The starting design is a 122-residue nanobody, modelled against a sulfurtransferase from Kitasatospora.

Target sequence: TMNRKDSGTNIPAPNASSTVAATTRRWRVRFGQAAGHPVSTDRPAPAPAGDFTARPRPALLADRDAVAAALTDPATAVLDARSRARFTGAAPEPRPHLRPGHLPGSTSLPFTDLLTPDGRHYLPLPALRARLTSATAGRPHLVTTCGSGVTACILAFAAHLTGHPAPAVYDGSWSDWGRPETGLPAATGD

Starting nanobody: QVQLVESGGGSVQAGGSLRLSCAASGSILIPDTMGWYRQAPGKQRELVAAISDDGYTKYADFVKGRFTISRDNAKNTVYLQMNSLKPEDTAVYYCKASIRKRGGRLIIYTYWGQGTQVTVSS

Backbone model:
């Protein structure tokens, strides 16, 4: 039989392909937001009350004020899941009226860097850990952002798999911060 | 409630040094992050340096190795050693402390000191 030991040490997160899509939807429901539309402060109830499996809470919700504070916190990494070209401002945002660039002090980690090339599986845990350790510079707290909060959940879940406690997702993401009328600072480049 | 008291400001000639201190009181909680901001007349308040309770640091680019932030968690005190001071470092320096609270949302509570004047003469 094939050496299952080598396969076992490099096996991606279980059910990563179907888990990425399903987990993204499940995490979005737990945050109670879709495409930047706020919902009630009551949590969605994606699992029944008293779910004994007590799956770890995959992510916290961070609003604009929490993200602004996180950007200056030396123990928190703010990671941007958008493509590197959108992060640097080299490519336009798909939504009209958004400025190019990124949150000053955030770091680019496109969500595709955490997945196999076909996008169906998370990379094996050692590779996920290496990528996240590099992008976070080993910092213990994590906020993720993207265009509208969806792909930031992919980063947050990968961080959860590698042992980060309670990563937070900026649900408004660049669709909030990047609007010119906010007057919030924006950076271009790396 | 956390109260922050700065000390160590004052006047110094260019090239000189000052050490700022900021003690947090009014709670047994150790702030997750403490740091220093500064504001010169007519300018926005800007980060100078910050340090977490477990030693992660961040410095503004203009510091360029001249300042060192440190922290004594037993005394709930943050320090800023400022060396090679320049006239453009003249500002009011404010201590900041942050406490991270987690529930269903990430909340970061922020507290500010009253500020201490630093004046650097040419």

Residues are numbered sequentially along each chain, not by an antibody scheme. All structures and binding outcomes here are computed estimates, and none has been measured.

Of the nanobody's three binding loops, CDR1 and CDR2 gather around target Asp73 and Pro74, with CDR2 also reaching the target loop around Pro140. CDR3 runs along the target strand containing Leu61 and rests against the helix bearing Ala66 and Ala69.

## Mutant 1: Tyr56Arg and Arg100Ile

Tyr56 in CDR2 lies against target Pro74, Ala75, Arg139 and Pro140. Arg100 in CDR3 forms a salt bridge with target Asp73. Relative to the starting design, these substitutions leave the predicted association about the same, and neither is kept.

Arg56 preserves most of the tyrosine's contacts, while Ile100 gives up the salt bridge. The contacts do not explain why that loss costs so little.

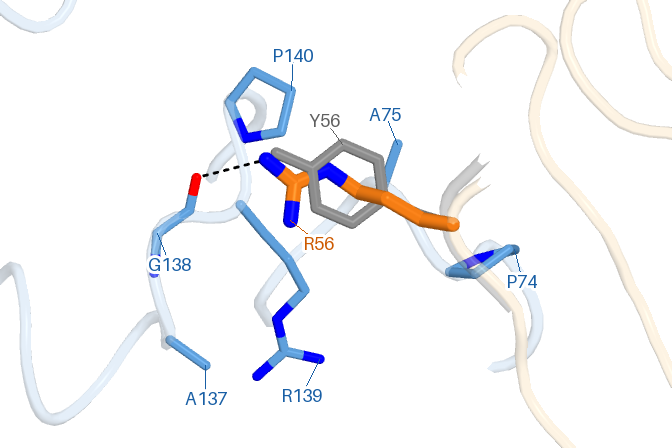
Tyr56Arg near target Pro74 and Pro140, with the old binder overlaid on the new pose, the old side chain gray, the new one orange and target residues blue. These views use one predicted model apiece and draw its polar contacts as dashes; the discussion ignores those that don't recur across predictions.

## Mutant 2: Asp54Glu

Asp54 in CDR2 only grazes target Pro140. With glutamate here, the predicted hold is tighter, making this the best design so far.

Glu54 hydrogen-bonds to target His141. The extra methylene probably brings the same negative charge within reach of the histidine.

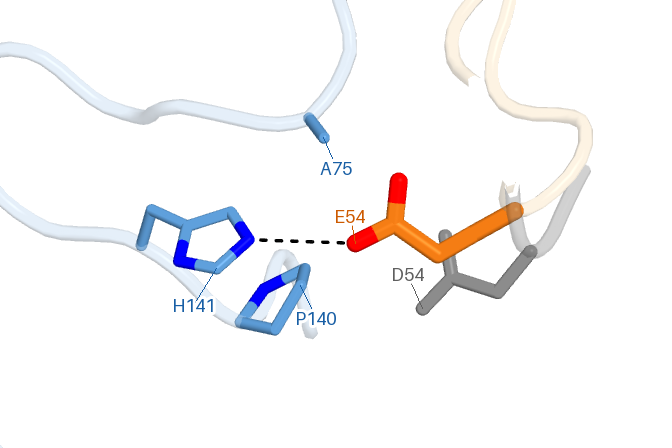
Asp54Glu beside target Ala75, Pro140 and His141.

## Mutant 3: Ala50Gly and Lys58Arg

Both CDR2 residues rest on target Pro74, and Lys58 also hydrogen-bonds to the backbone of target Leu71. The pair leaves predicted binding roughly as it is and is not carried forward.

In a shifted pose, Arg58 bonds to the target backbone at Asp73 and Thr76. That gain may be offset by repulsion from target Arg139, glycine's poorer packing and the loss of Glu54's hydrogen bond.

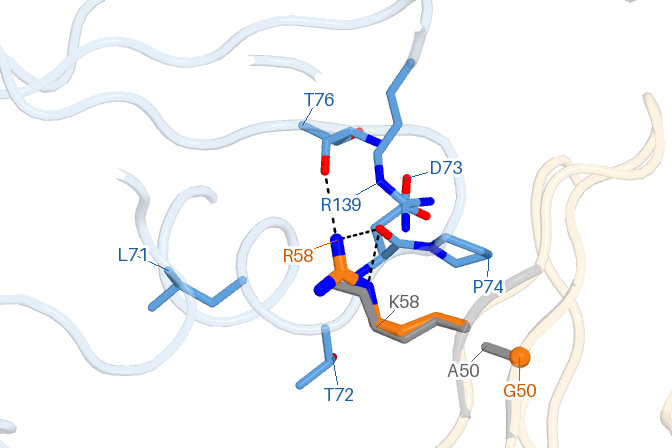
Lys58Arg and Ala50Gly near target Asp73, Pro74 and Arg139, with the old binder overlaid on the new pose.

## Mutant 4: Gly103Pro and Arg105Ala

In CDR3, Gly103 brushes target Leu60, while Arg105 lightly touches target Leu60, Leu61 and Asp63. This mutant is predicted to bind less strongly than the best design so far.

Neither new residue holds a contact, and binder Glu54 and Arg102 lose their bonds to target His141. Proline may constrain the loop awkwardly, though its effect cannot be separated from the alanine's.

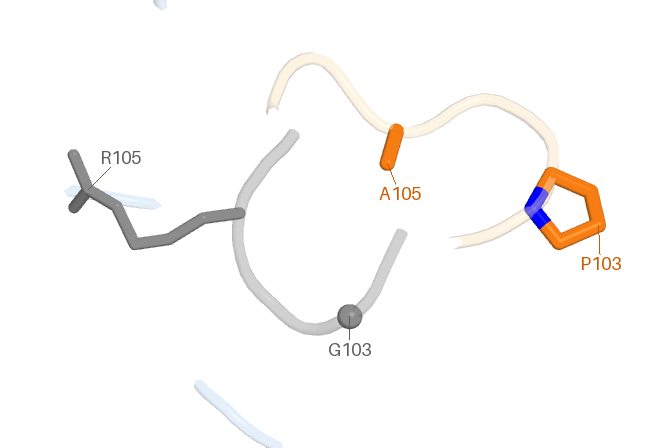
Arg105Ala and Gly103Pro, with the old binder overlaid on the new pose and no target residue near enough to draw.

## Mutant 5: Arg102Glu and Thr110Gln

In CDR3, Arg102 leans on target Leu60 and bonds to target His141, while Thr110 has no lasting contact. Together the substitutions strengthen the predicted association, and both join Glu54 in the best design so far.

Glu102 still meets target Leu60, and Gln110 just reaches target Ala69. Hydrogen bonds to target His141 disappear, so the contacts offer no clear reason for the gain.

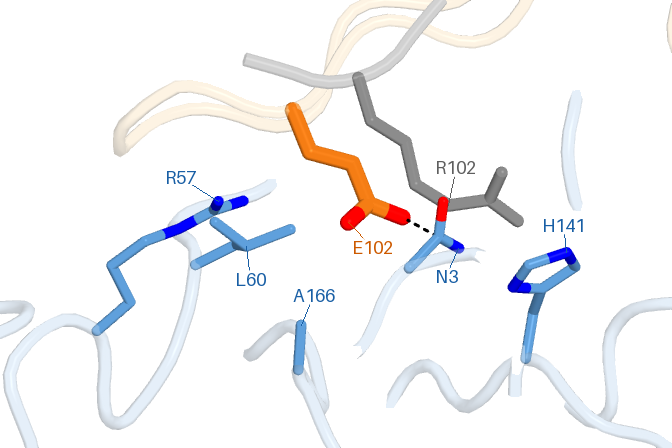
Arg102Glu among target Arg57, Leu60 and His141.

## Mutant 6: Lys58Met and Tyr109Asp

Lys58 bonds to the backbone of target Leu71 and touches target Thr72 and Pro74. Tyr109 in CDR3 has no stable partner on the target. The modelled hold becomes looser, and the pair is dropped.

Met58 keeps only target Pro74, and as the pose moves, framework Tyr37 loses its bond to target Thr72. Asp109 makes no lasting contact, so any cost there may come through the loop's shape or charge.

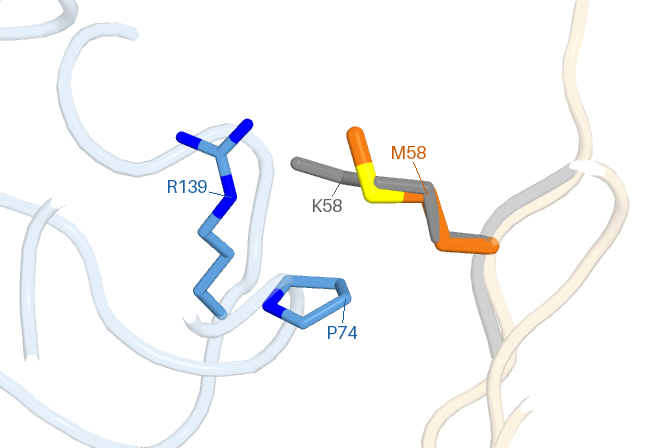
Lys58Met near target Pro74 and Arg139, with the old binder overlaid on the new pose.

## Mutant 7: Asp32Ser and Lys58Met

The same lysine substitution now accompanies a change at Asp32, a CDR1 residue that does not engage the target. Predicted binding stays about level, so the best design so far stands.

Met58 again rests on target Pro74, and Ser32 skims target His141. The comparison with mutant 6 suggests that Asp109 is a liability, that Ser32 compensates for Met58, or both.

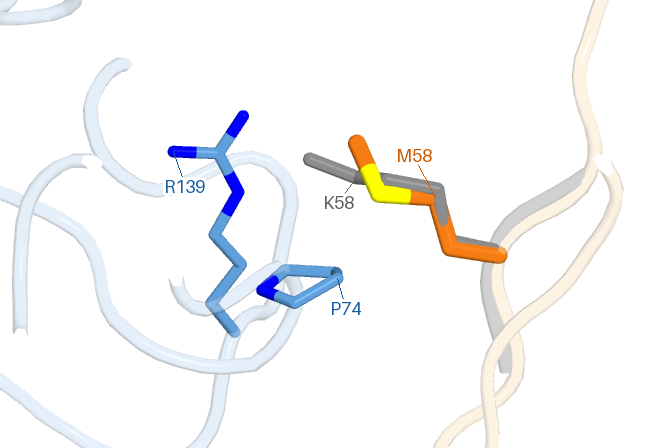
Lys58Met beside target Pro74 and Arg139, with the earlier binder superimposed on the new pose.

## Mutant 8: Pro31Leu, Asp32Ser, Thr57Ile and Lys58Met

This mutant repeats the previous pair and also replaces Pro31 in CDR1, which has no settled contact, and Thr57 in CDR2, which grazes target Pro74. It is predicted to bind more strongly, and all four substitutions enter the best design so far.

The pose shifts, with Met58 and framework Leu47 against target Pro74 and Glu54 against target Pro140. Leu31 and Ile57 are the only differences from mutant 7, yet neither holds a target contact. One or both may help by shaping the loops.

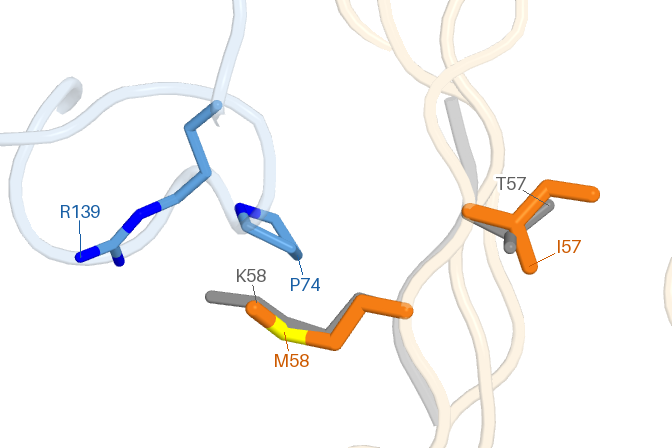
Lys58Met and Thr57Ile near target Pro74 and Arg139, with the old binder overlaid on the new pose.

## Mutant 9: Thr33Met, Asp53Asn, Gly104Glu and Ile108Val

Thr33 in CDR1 hydrogen-bonds to target Asp73, and Asp53 in CDR2 brushes target His141. In CDR3, Gly104 pairs backbone to backbone with target Leu61, and Ile108 covers target Ala69 and Ala70. The substitutions greatly weaken the predicted association and are discarded.

No reliable pose emerges. Losing threonine's hydroxyl or glycine's flexibility could matter, but no single substitution can be blamed.

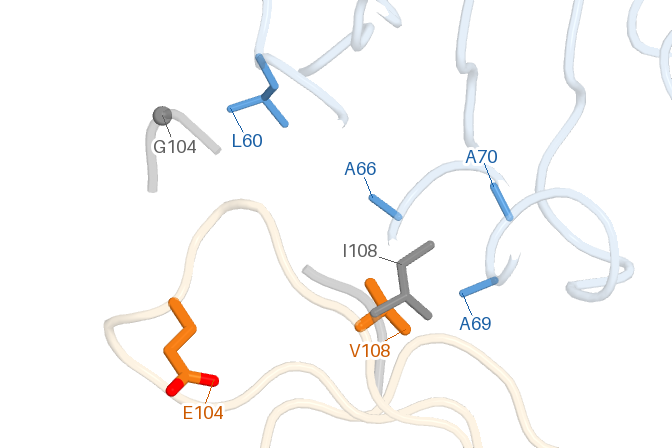
Ile108Val and Gly104Glu placed on the earlier design's pose, near target Leu60, Ala69 and Ala70.

## Mutant 10: Ala50His, Ser52Val, Gly104Asn and Ile108Leu

Ala50 sits on target Pro74, and nearby Ser52 skims target Ala75 and Pro140. Gly104 and Ile108 meet the target's strand and helix, respectively. The predicted hold is far looser.

The new residues keep similar contacts, but Thr33 loses its bond to target Asp73, as does Glu54 to target His141. Added bulk in CDR2 may nudge these polar partners apart.

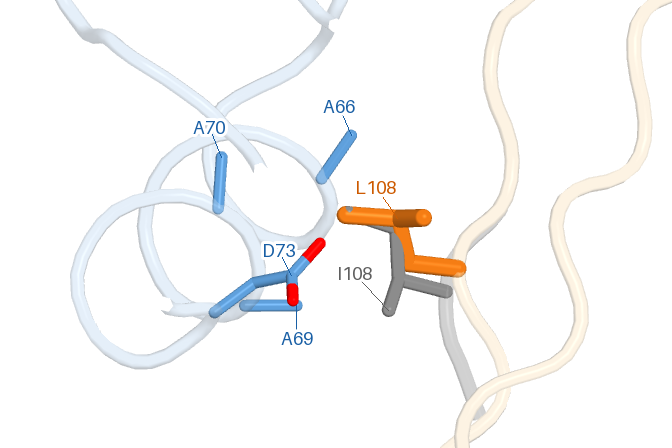
Ile108Leu against target Ala66, Ala69 and Ala70.

## Mutant 11: Ala50Val and Tyr56Phe

Ala50 touches target Pro74, while Tyr56 spans target Ala75 and Gly138 through Pro140. Replacing both sharply weakens predicted binding.

The nanobody moves, taking Val50 to target Asp65 and Phe56 to target Asp73 and Pro74, and Thr33 loses its hydrogen bond. A branched side chain at 50, a missing hydroxyl at 56, or both may disfavor the earlier seating.

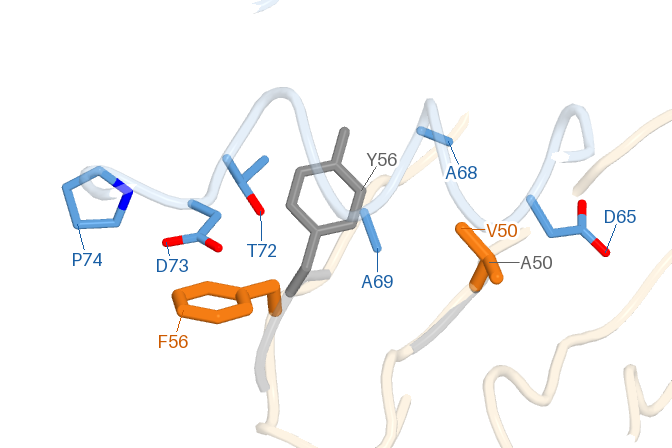
Tyr56Phe and Ala50Val near target Asp65, Asp73 and Pro74, with the old binder overlaid on the new pose.

## Mutant 12: Ala50Trp and Tyr56His

Here the alanine on target Pro74 becomes much larger, and the tyrosine along the target's Pro140 loop becomes smaller. The mutant is expected to bind far less strongly than the best design so far.

Trp50 reaches target Pro74, Ala75 and Pro140, but His56 retains only Pro140. Binder Thr33 and Glu54 lose their hydrogen bonds, suggesting that the tryptophan's extra packing comes at its neighbors' expense.

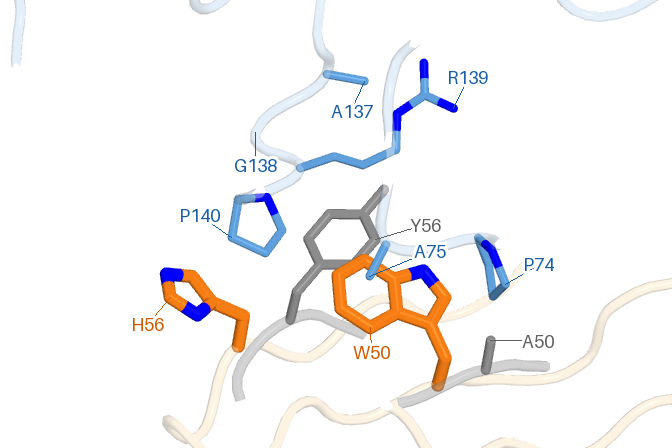
Tyr56His and Ala50Trp among target Pro74, Ala75 and Pro140.

## Mutant 13: Tyr56Asn and Leu106Ala

Tyr56 bridges the target's Ala75 and Pro140 loops, and Leu106 in CDR3 nestles among target Leu60, Ala66 and Ala168. Shrinking both greatly weakens the computed association.

The mutant has no dependable pose. The likely cause is lost packing surface, though the share of each position is unknown.

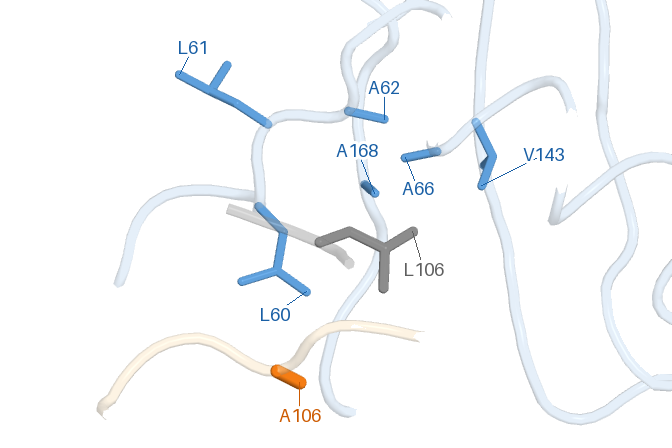
Leu106Ala placed on the earlier design's pose, among target Leu60, Ala66 and Ala168.

## Mutant 14: Gln110Lys

In the best design so far, Gln110 hydrogen-bonds to target Thr72 and the backbone of target Ala69. Lysine makes the predicted hold much looser.

Lys110 keeps the Thr72 bond but loses the backbone one, the pose shifts, and Arg100 no longer bonds to target His141. Glutamine's neutral amide can both donate and accept hydrogen bonds, which probably suits this spot better than a charged amine.

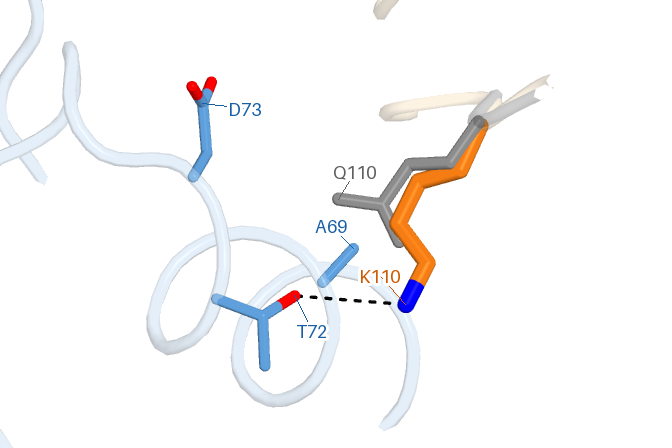
Gln110Lys beside target Ala69, Thr72 and Asp73.

## Mutant 15: Leu106Phe

Leu106 fits among target Leu60, Ala66 and Ala168 while its backbone pairs with target Leu61. Phenylalanine here weakens predicted binding by a wide margin.

The backbone pairing survives, but the ring trades target Ala66 for Ala62 and Val143, and Arg100 loses its bond to target Thr76. Both side chains are hydrophobic, so size and shape are the likely problem.

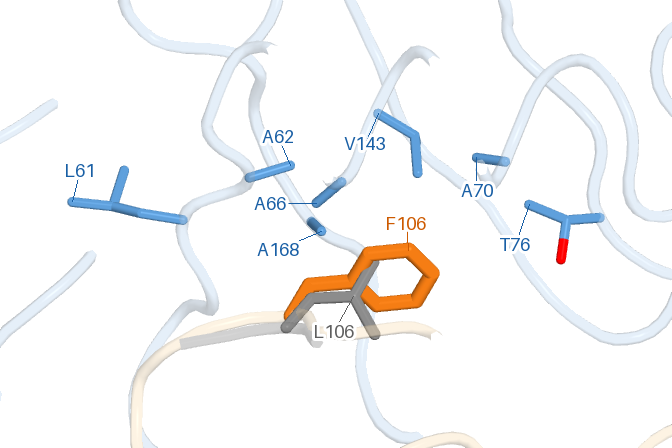
Leu106Phe among target Ala62, Ala66, Val143 and Ala168.

## Mutant 16: Arg100Thr

Arg100 forms a salt bridge with target Asp73 and hydrogen-bonds to target Thr76 and His141. The threonine mutant is predicted to bind far less strongly.

Thr100 holds no contact and the pose shifts, probably because a short, neutral side chain cannot replace that network. Mutant 1 tolerates isoleucine here, but alongside Arg56 and in an earlier design, so arginine's value seems to depend on its surroundings.

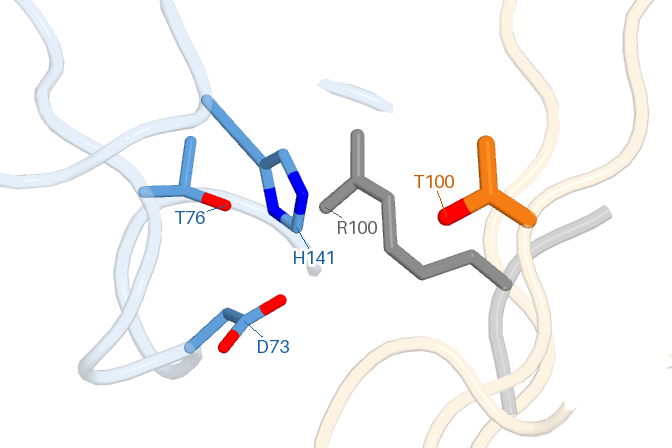
Arg100Thr near target Asp73, Thr76 and His141.

## The best design

Mutant 8 is the best overall, with a confidently modelled interface and far better predicted binding than the start. It carries Pro31Leu, Asp32Ser, Asp54Glu, Thr57Ile, Lys58Met, Arg102Glu and Thr110Gln.

Final sequence: QVQLVESGGGSVQAGGSLRLSCAASGSILILSTMGWYRQAPGKQRELVAAISDEGYIMYADFVKGRFTISRDNAKNTVYLQMNSLKPEDTAVYYCKASIRKEGGRLIIYQYWGQGTQVTVSS

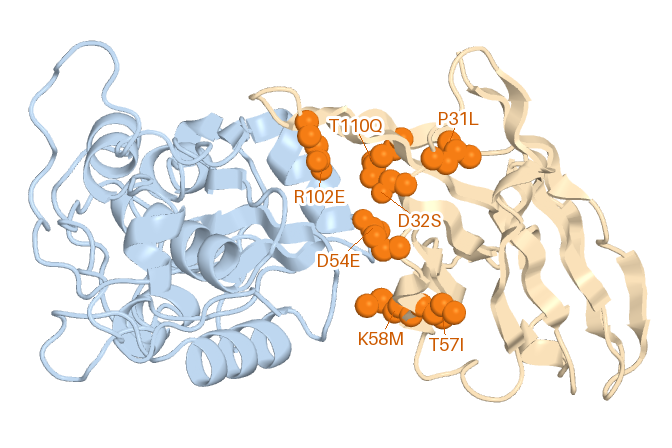
The final complex, with the target pale blue, the binder pale orange and side chains that differ from the start as orange spheres.

## What this target wants

The predictions favor a snug nonpolar surface around target Pro74, supplied by binder Leu47, Ala50 and Met58, with Tyr56 reaching across to the target's Pro140 loop. In CDR3, they favor backbone pairing of Gly104 and Leu106 with target Leu61, and aliphatic side chains at 106 and 108 against the target's alanine-rich helix.

Around that packing, the favored polar side chains match their partners in reach and chemistry: Thr33 and Arg100 for target Asp73, Glu54 for target His141, and Gln110 for target Ala69 and Thr72.

In the final design, the predictions argue against phenylalanine at 106, lysine at 110 and threonine at 100. Enlarging Ala50 or replacing Tyr56 also looks risky, although those changes are tested only in combination with others.